Scientist: The site on our target, a DNA-binding transcriptional regulator of the ArsR family from Methylobacteriaceae, is largely helical and rich in leucine and isoleucine, with charged and polar groups mixed in. How does a minibinder cover that greasy surface while accommodating the charges?

Here is the target: MLNESETLGILIALAQESRLRILRLLLRELPAGLPAGRIAETLGCTPSTLSFHLGHLERVGLVHSRRRAQSIIYAANPETLSGLIGFLSQDCCGGVPESCLPVVPAPAACGPPQELVEG

And the starting binder, with three helices: MSDEEEMLAAFDSMSDAGREDFLDDIVDLFRDFIGWREISEEQYRFFKERLREMLESFREKFRRRRG

Predicted structure:
């Protein structure tokens, strides 16, 4: 489980507009992720700026990267967001327990969050 | 550890409105991650308040280390 320091690190990493936009994009591209070039094109940022932000996101565990041929593919880690939601819910559900999260997808230990589609 | 100090400095440099926008962005991210069900206004305020309390607690610990 996340501790308080890890949780704060994640929140601060998201306290920058570009990093938040990167993460939202990658959440939509689960589970495959996107190559860095495609991320840069979609968000309209320079490769060096993107690399800096992706590094920060990866350091706090919000994304991961893997090599595919000559490309680096970045994908979101939905487990990290699930952990953040869980941390906030466990410590703070004093007045309205389960109604705090009536429909929270179970964290996927190894799989994509396709369960979010409920379809 | 300098990462933690940098993160605190960034958050402290925000205006009060900027911090509110940040909290809203985080809760909106939760809504997008959940995806198919709206977070109720009660749940939204709950998460926003929990986030605010945690960040304020951390800022207080940082202030005490200075003094």
């Amino acid at each position: 489980m996340l501790n308080e320091s890890e949780t704060l690190g994640i929140l601060i990493a998201l306290a920058q507009e570009s990093r938040l936009r990167i993460l939202r994009l990658l959440l939509r591209e689960l589970p495959a992720g996107l190559p860095a070039g495609r991320i840069a094109e979609t968000l309209g940022c320079t490769p060096s700026t993107l690399s800096f932000h992706l590094g920060h996101l990866e350091r706090v565990g919000l994304v991961h990267s893997r090599r595919r041929a000559q490309s680096i593919i970045y994908a979101a880690n939905p487990e990290t967001l699930s952990g953040l939601i869980g941390f906030l819910s466990q410590d703070c559900c004093g007045g309205v327990p389960e109604s705090c999260l009536p429909v929270v997808p179970a964290p996927a230990a190894c799989g994509p969050p396709q369960e979010l589609v409920e379809g | 550890m300098s990462d933690e100090e940098e993160m605190l400095a960034a958050f402290d440099s925000m205006s009060d409105a900027g911090r509110e926008d940040f909290l809203d962005d985080i809760v909106d991210l939760f809504r997008d991650f959940i995806g198919w069900r709206e977070i109720s206004e009660e749940q939204y305020r709950f998460f926003k308040e929990r986030l605010r309390e945690m960040l304020e607690s951390f800022r207080e610990k940082f202030r005490r280390r200075r003094g």

Colleague: Every structure and change in binding here is a computed prediction, not a laboratory measurement. At the start, binder helices 2 and 3 lay hydrophobic side chains across the site, while the binder's Asp32 and Lys61 form salt bridges with the target's Arg24 and Glu4, respectively.

Scientist: Each mutant is compared with the running best, and every swap is in the binder. What about Asp3 to Asn with Lys61 to Arg?

Colleague: That is a predicted gain, and it becomes the running best. Asp3, in helix 1, hardly reaches the target, whereas the uncharged Asn packs against target Ile12. Arg61 preserves the salt bridge to target Glu4. Either swap could be responsible.

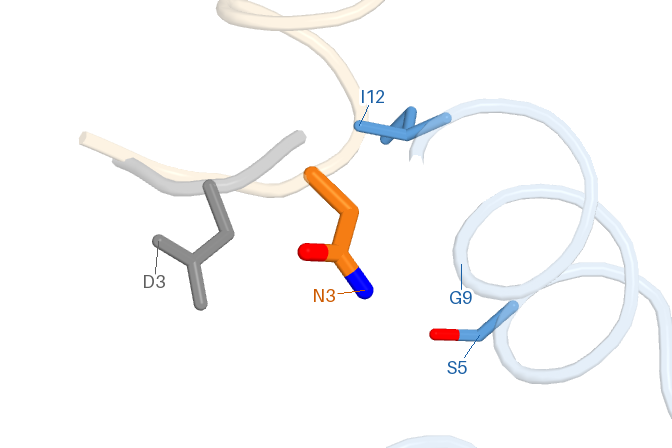
Asp3 to Asn near target Ser5, Gly9 and Ile12, with the old binder overlaid on the new pose, the old side chain gray, the new orange and target residues blue. Throughout, dashed lines are the polar contacts of just the one model drawn; the text goes by what most predictions agree on, which may be fewer bonds.

Scientist: Ile26 to Leu with Ser57 to Asp?

Colleague: Computed binding goes down. In helix 2, Ile26 contacts target Leu11 and Leu14, but Leu retains only Leu14. Ser57 has no stable contact, while Asp brings negative charge near target Glu4, and the pose shifts. Lost packing, repulsion or both may contribute.

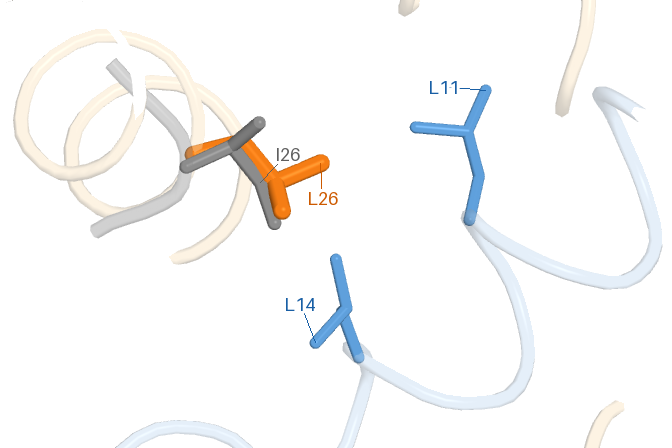
Ile26 to Leu, with target Leu11 and Leu14.

Scientist: What does Phe33 to Leu do?

Colleague: It is predicted to be neutral, so Phe stays. The ring, on helix 2, spans target Leu27, Pro78, Leu81, Ser82 and Ile85, and Leu keeps just Pro78 and Leu81. Apparently a smaller hydrophobic group suffices.

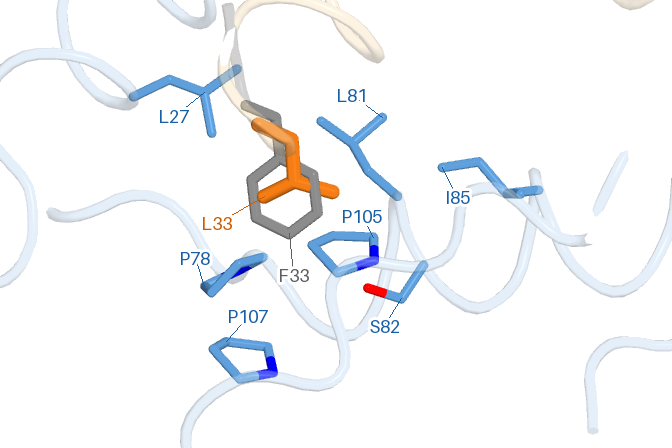
Phe33 to Leu, with target Leu27, Pro78, Leu81, Ser82 and Ile85.

Scientist: And Arg50 to Lys, in helix 3?

Colleague: Computed binding holds steady, and Arg remains. Arg grazes target Leu88 and Asp91, while Lys grazes Leu88 and Cys92. Both are long and positive, which may make them interchangeable.

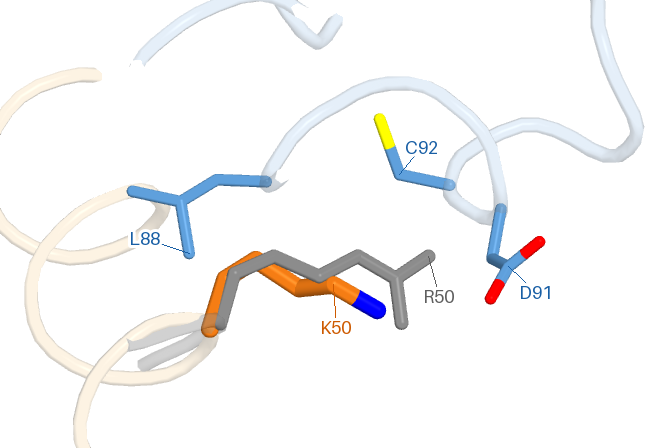
Arg50 to Lys, with target Leu88, Asp91 and Cys92.

Scientist: Leu29 to Trp with Met54 to Gln?

Colleague: A large predicted loss. Leu29, in helix 2, nestles among target Leu14, Leu20, Leu23 and Arg24, and Met54, in helix 3, rests on target Thr7 and Phe87. The mutant cannot be placed reliably, so its contacts are unknown. Trp may be too bulky, or Gln a poor partner for Phe87.

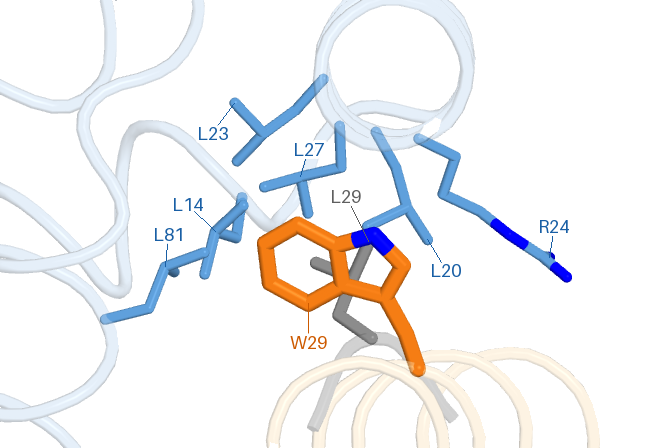
Leu29 to Trp, with target Leu14, Leu20, Leu23 and Arg24.

Scientist: How about Arg50 to Ala?

Colleague: That mutant is a poorer predicted binder, although Ala packs against target Cys92 and Arg only brushes Leu88 and Asp91. Since Lys is tolerated, I infer that length or positive charge near the target's Asp91 matters.

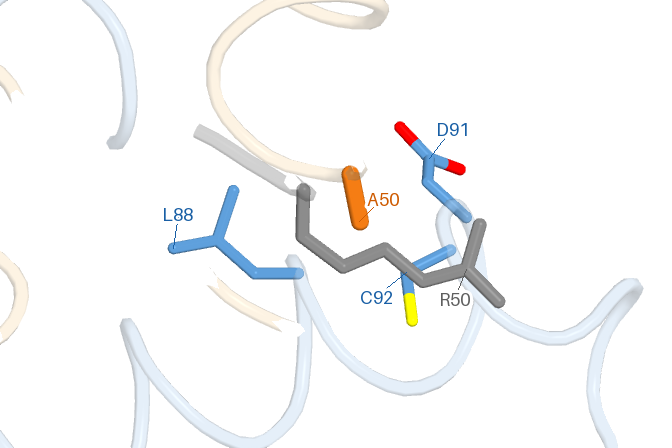
Arg50 to Ala, with target Leu88, Asp91 and Cys92.

Scientist: Asp28 to Ser, in helix 2?

Colleague: Predicted binding is essentially unchanged, so Asp stays. Ser hydrogen-bonds to target Arg24, which Asp only skims, and packing elsewhere is both gained and lost. A new hydrogen bond need not bring a net benefit.

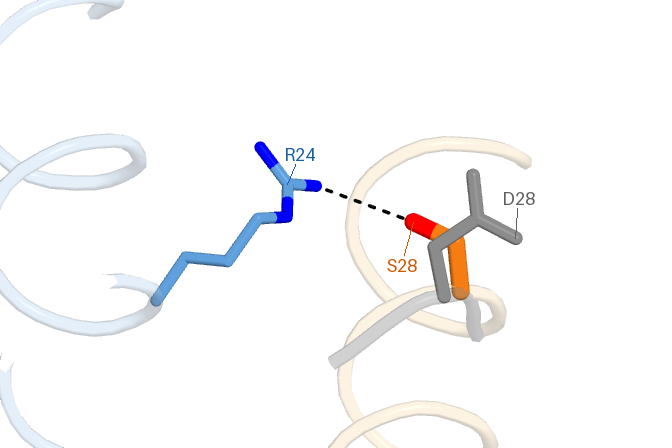
Asp28 to Ser, with target Arg24.

Scientist: Ile34 to Ala with Arg50 to Gln?

Colleague: The pair is predicted to be deleterious. Ile34, in helix 2, packs on target Ile85, whereas Ala merely grazes the loop residues Val104 and Pro105. Gln50 loses Arg's charge and light contacts. Either change could explain it.

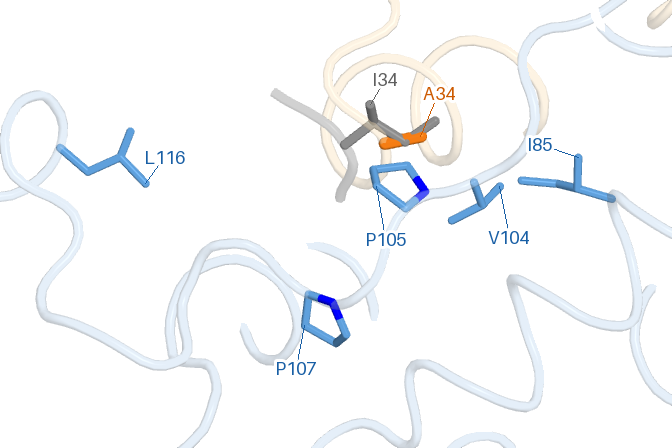
Ile34 to Ala, with target Ile85, Val104 and Pro105.

Scientist: Glu49 to Ala with Met54 to Tyr?

Colleague: Computed binding goes up sharply, making this the running best. Where Met54 touches target Thr7 and Phe87, Tyr packs on Glu4, Phe87 and Leu88 and hydrogen-bonds to that glutamate. A ring with a hydroxyl plausibly suits this mixed surface. The pose shifts, and binder Asn3 gains a hydrogen bond to target Ser5. Position 49 has no steady contact either way, but may still contribute.

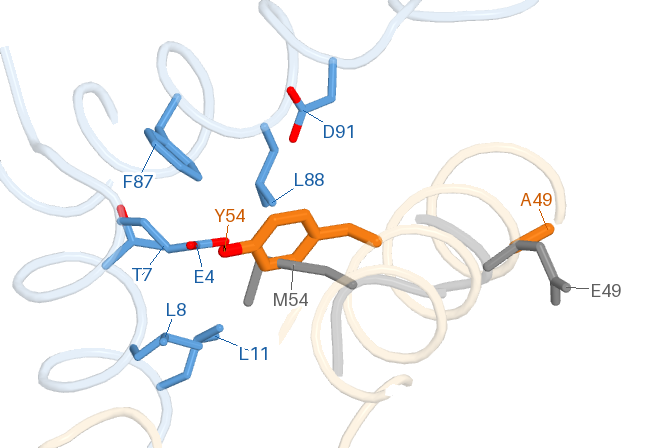
Met54 to Tyr and Glu49 to Ala, with target Glu4, Thr7, Phe87 and Leu88.

Scientist: Glu6 to Phe with Phe58 to Asn?

Colleague: Here the predicted loss is large. Glu6, in helix 1, lies against target Ile12, but Phe only brushes Arg19. Asn58, in helix 3, still meets target Leu8, though a small amide probably covers it less well than a ring. The pose also moves, and binder Asn3 loses its hydrogen bonds to target Ser5.

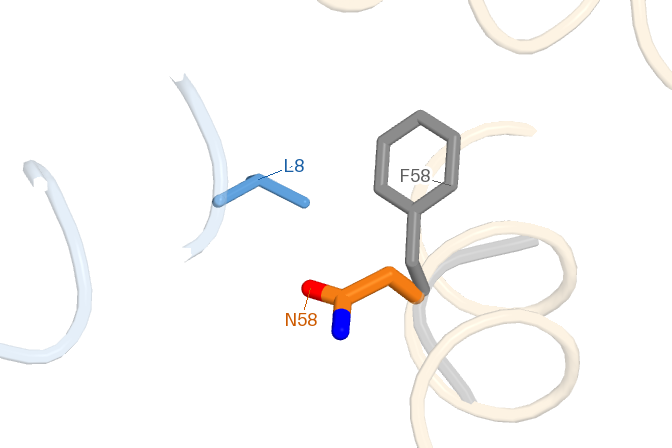
Phe58 to Asn beside target Leu8, with the old binder overlaid on the new pose.

Scientist: Asn3 to Tyr with Gly35 to Ala?

Colleague: This is a poorer predicted binder. Tyr3 packs on target Leu8, Gly9 and Ile12 but gives up Asn's hydrogen bonds to the side chain and backbone of Ser5. Ala35 loses glycine's faint contact with target Val103. I suspect the hydrogen bonds, though neither swap is isolated.

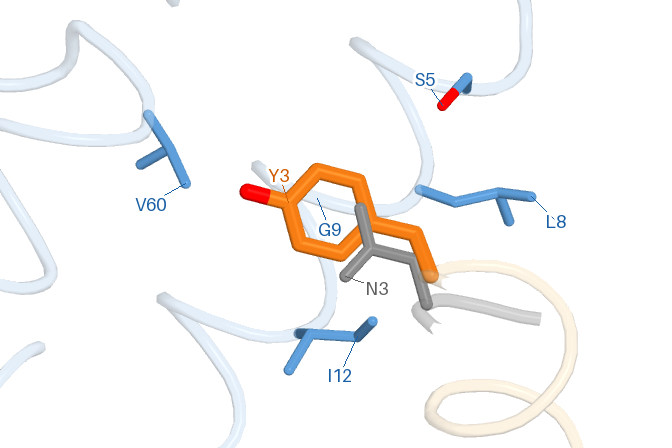
Asn3 to Tyr, with target Ser5, Leu8, Gly9 and Ile12.

Scientist: What happens with Ala10 to Ile?

Colleague: It is predicted to be beneficial and joins the running best. Ala10, in helix 1, makes no stable contact, while Ile reaches target Ile12. The longer, branched side chain probably buries more of that hydrophobic residue.

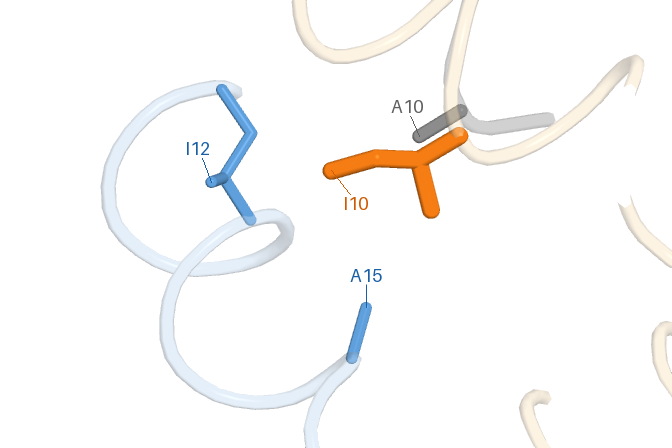
Ala10 to Ile, with target Ile12 and Ala15.

Scientist: Phe33 to Tyr with Gln43 to Met?

Colleague: There is no clear predicted change, so neither is kept. Phe33 now rests on target Leu27, whereas Tyr packs on Pro78, Leu81 and Ser82, hydrogen-bonding to Ser82 and the Pro78 backbone. Met43, in helix 3, loses Gln's glancing contact with target Pro102 and Val104. Position 33 again looks tolerant, unless the swaps offset each other.

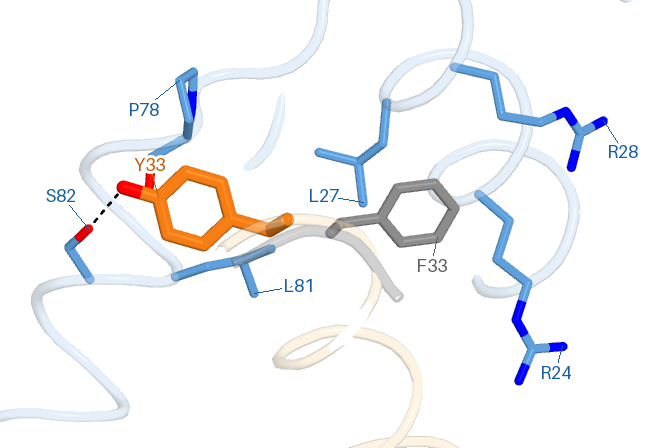
Phe33 to Tyr, with target Leu27, Pro78, Leu81 and Ser82.

Scientist: Phe22 to Val with Phe46 to Tyr?

Colleague: Computed binding goes down steeply. Phe22, in helix 2, covers target Leu11 and Ala15, but the shorter Val reaches only Ala15. In helix 3, position 46 moves from target Cys92 to Cys100. Reduced coverage of Leu11 is a plausible cause, but Tyr may share the blame.

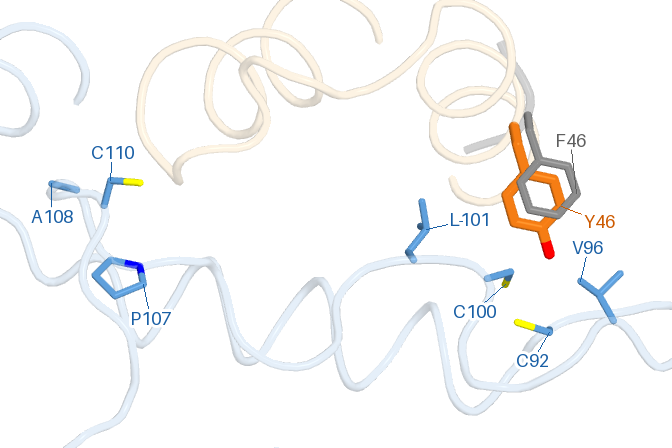
Phe46 to Tyr, with target Cys92 and Cys100.

Scientist: Gln43 to Asp with Arg61 to Glu?

Colleague: Together they give a predicted loss. Asp43, like Gln, only skims the target loop at Pro102. Glu61 loses the salt bridge to target Glu4, as expected when a positive group turns negative, so that seems the likelier cause.

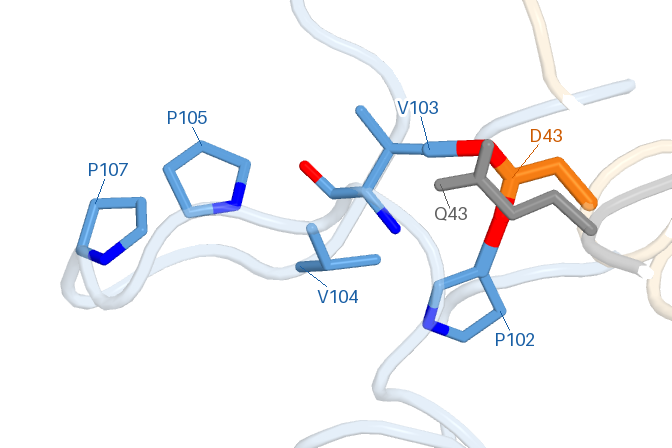
Gln43 to Asp, with target Pro102 and Val104.

Scientist: What of Asn3 to His, Glu4 to Tyr, Phe47 to Ala and Tyr54 to Met together?

Colleague: The combination is predicted to be strongly deleterious. His3 keeps the hydrogen bonds to target Ser5. Tyr4 retains contact with target Leu8 and adds a hydrogen bond to target Glu4. Ala47 touches target Leu101, where Phe touches Pro102. Met54 stays on target Phe87 and Leu88 but loses Tyr's hydrogen bond to Glu4. This fits a role for Tyr54 without isolating it.

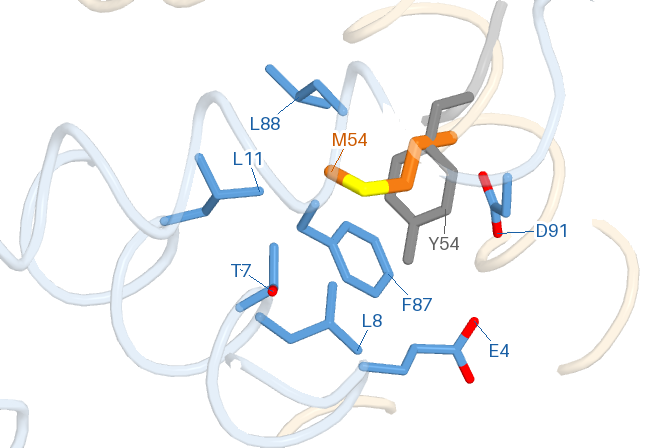
Tyr54 to Met, with target Glu4, Thr7, Leu8, Phe87 and Leu88.

Scientist: Leu29 to Lys?

Colleague: That makes a much poorer predicted binder. Leu contacts target Leu14, Leu20, Leu23, Arg24 and Leu81. Lys keeps only Leu20 and Arg24, and sets its positive charge beside that arginine. Lost hydrophobic packing and repulsion probably combine.

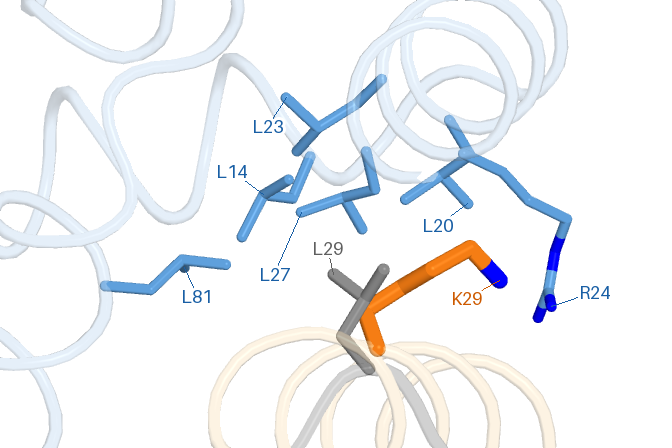
Leu29 to Lys, with target Leu14, Leu20, Leu23, Arg24 and Leu81.

Scientist: And Leu29 to Ile, Gln43 to Glu, Glu53 to Ala and Ser57 to Asp together?

Colleague: Computed binding goes up, and all are carried forward. Ile29 stays in the leucine-rich patch, exchanging target Leu14 for Leu27, and binder Phe33 regains target Ile85. Glu43 just grazes target Pro102, while positions 53 and 57 have no steady contact before or after. Asp57 shows no close approach to target Glu4 this time. Better helix 2 packing is plausible, but no single swap can take the credit.

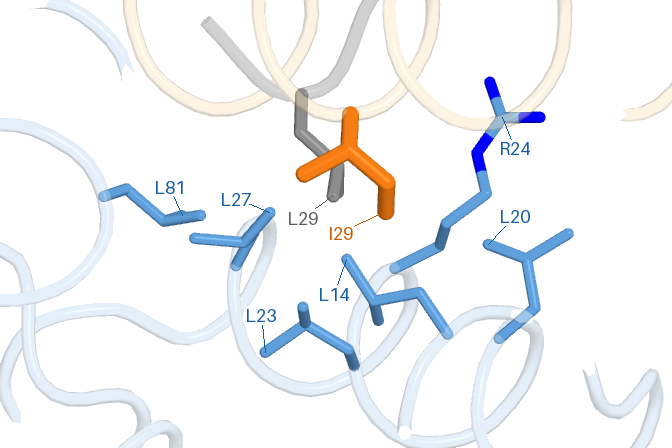
Leu29 to Ile, with target Leu14, Leu20, Leu23, Arg24, Leu27 and Leu81.

Scientist: Which design comes out best overall?

Colleague: That last mutant, a far better predicted binder than the start, with a confidently modelled interface. It carries Asn3, Ile10, Ile29, Glu43, Ala49, Ala53, Tyr54, Asp57 and Arg61.

Its sequence is: MSNEEEMLAIFDSMSDAGREDFLDDIVDIFRDFIGWREISEEEYRFFKARLRAYLEDFRERFRRRRG

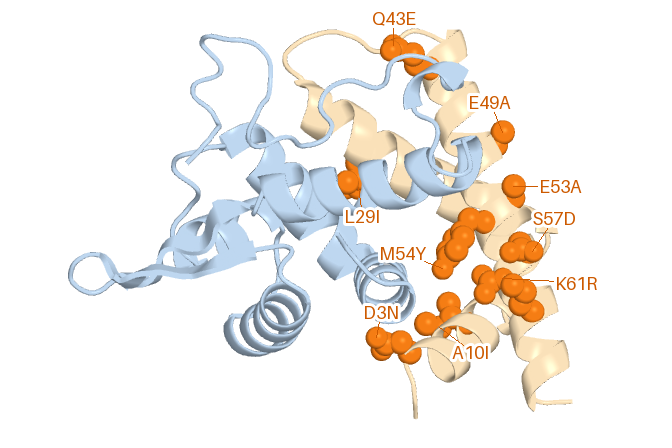
The final complex, with the target pale blue, the binder pale orange and side chains that differ from the start as orange spheres.

Scientist: So what does this target want from a binder?

Colleague: The predictions favor broad hydrophobic coverage with matched polar groups around it. On the binder, that means Leu or Ile at 29 for the leucine patch around target Arg24, and Ile10 against target Ile12. The binder's Phe22, Ile26, Phe30, Leu51 and Phe58 extend the coverage, though none is changed alone. Position 33 appears to accept Phe, Leu or Tyr.

With less certainty, since these swaps come in groups, they favor binder Tyr54 between target Glu4 and Phe87, positive charge at binder position 61 for the same glutamate, and a hydrogen-bonding side chain at position 3 for target Ser5. Binder position 50 prefers Arg or Lys, and binder Asp28 and Asp32 complement target Arg24.

They disfavor positive charge at binder position 29 and cutting position 50 down to Ala, and they suggest avoiding a very bulky residue at 29, an acid at 61, or smaller replacements for the rings at 22, 54 and 58.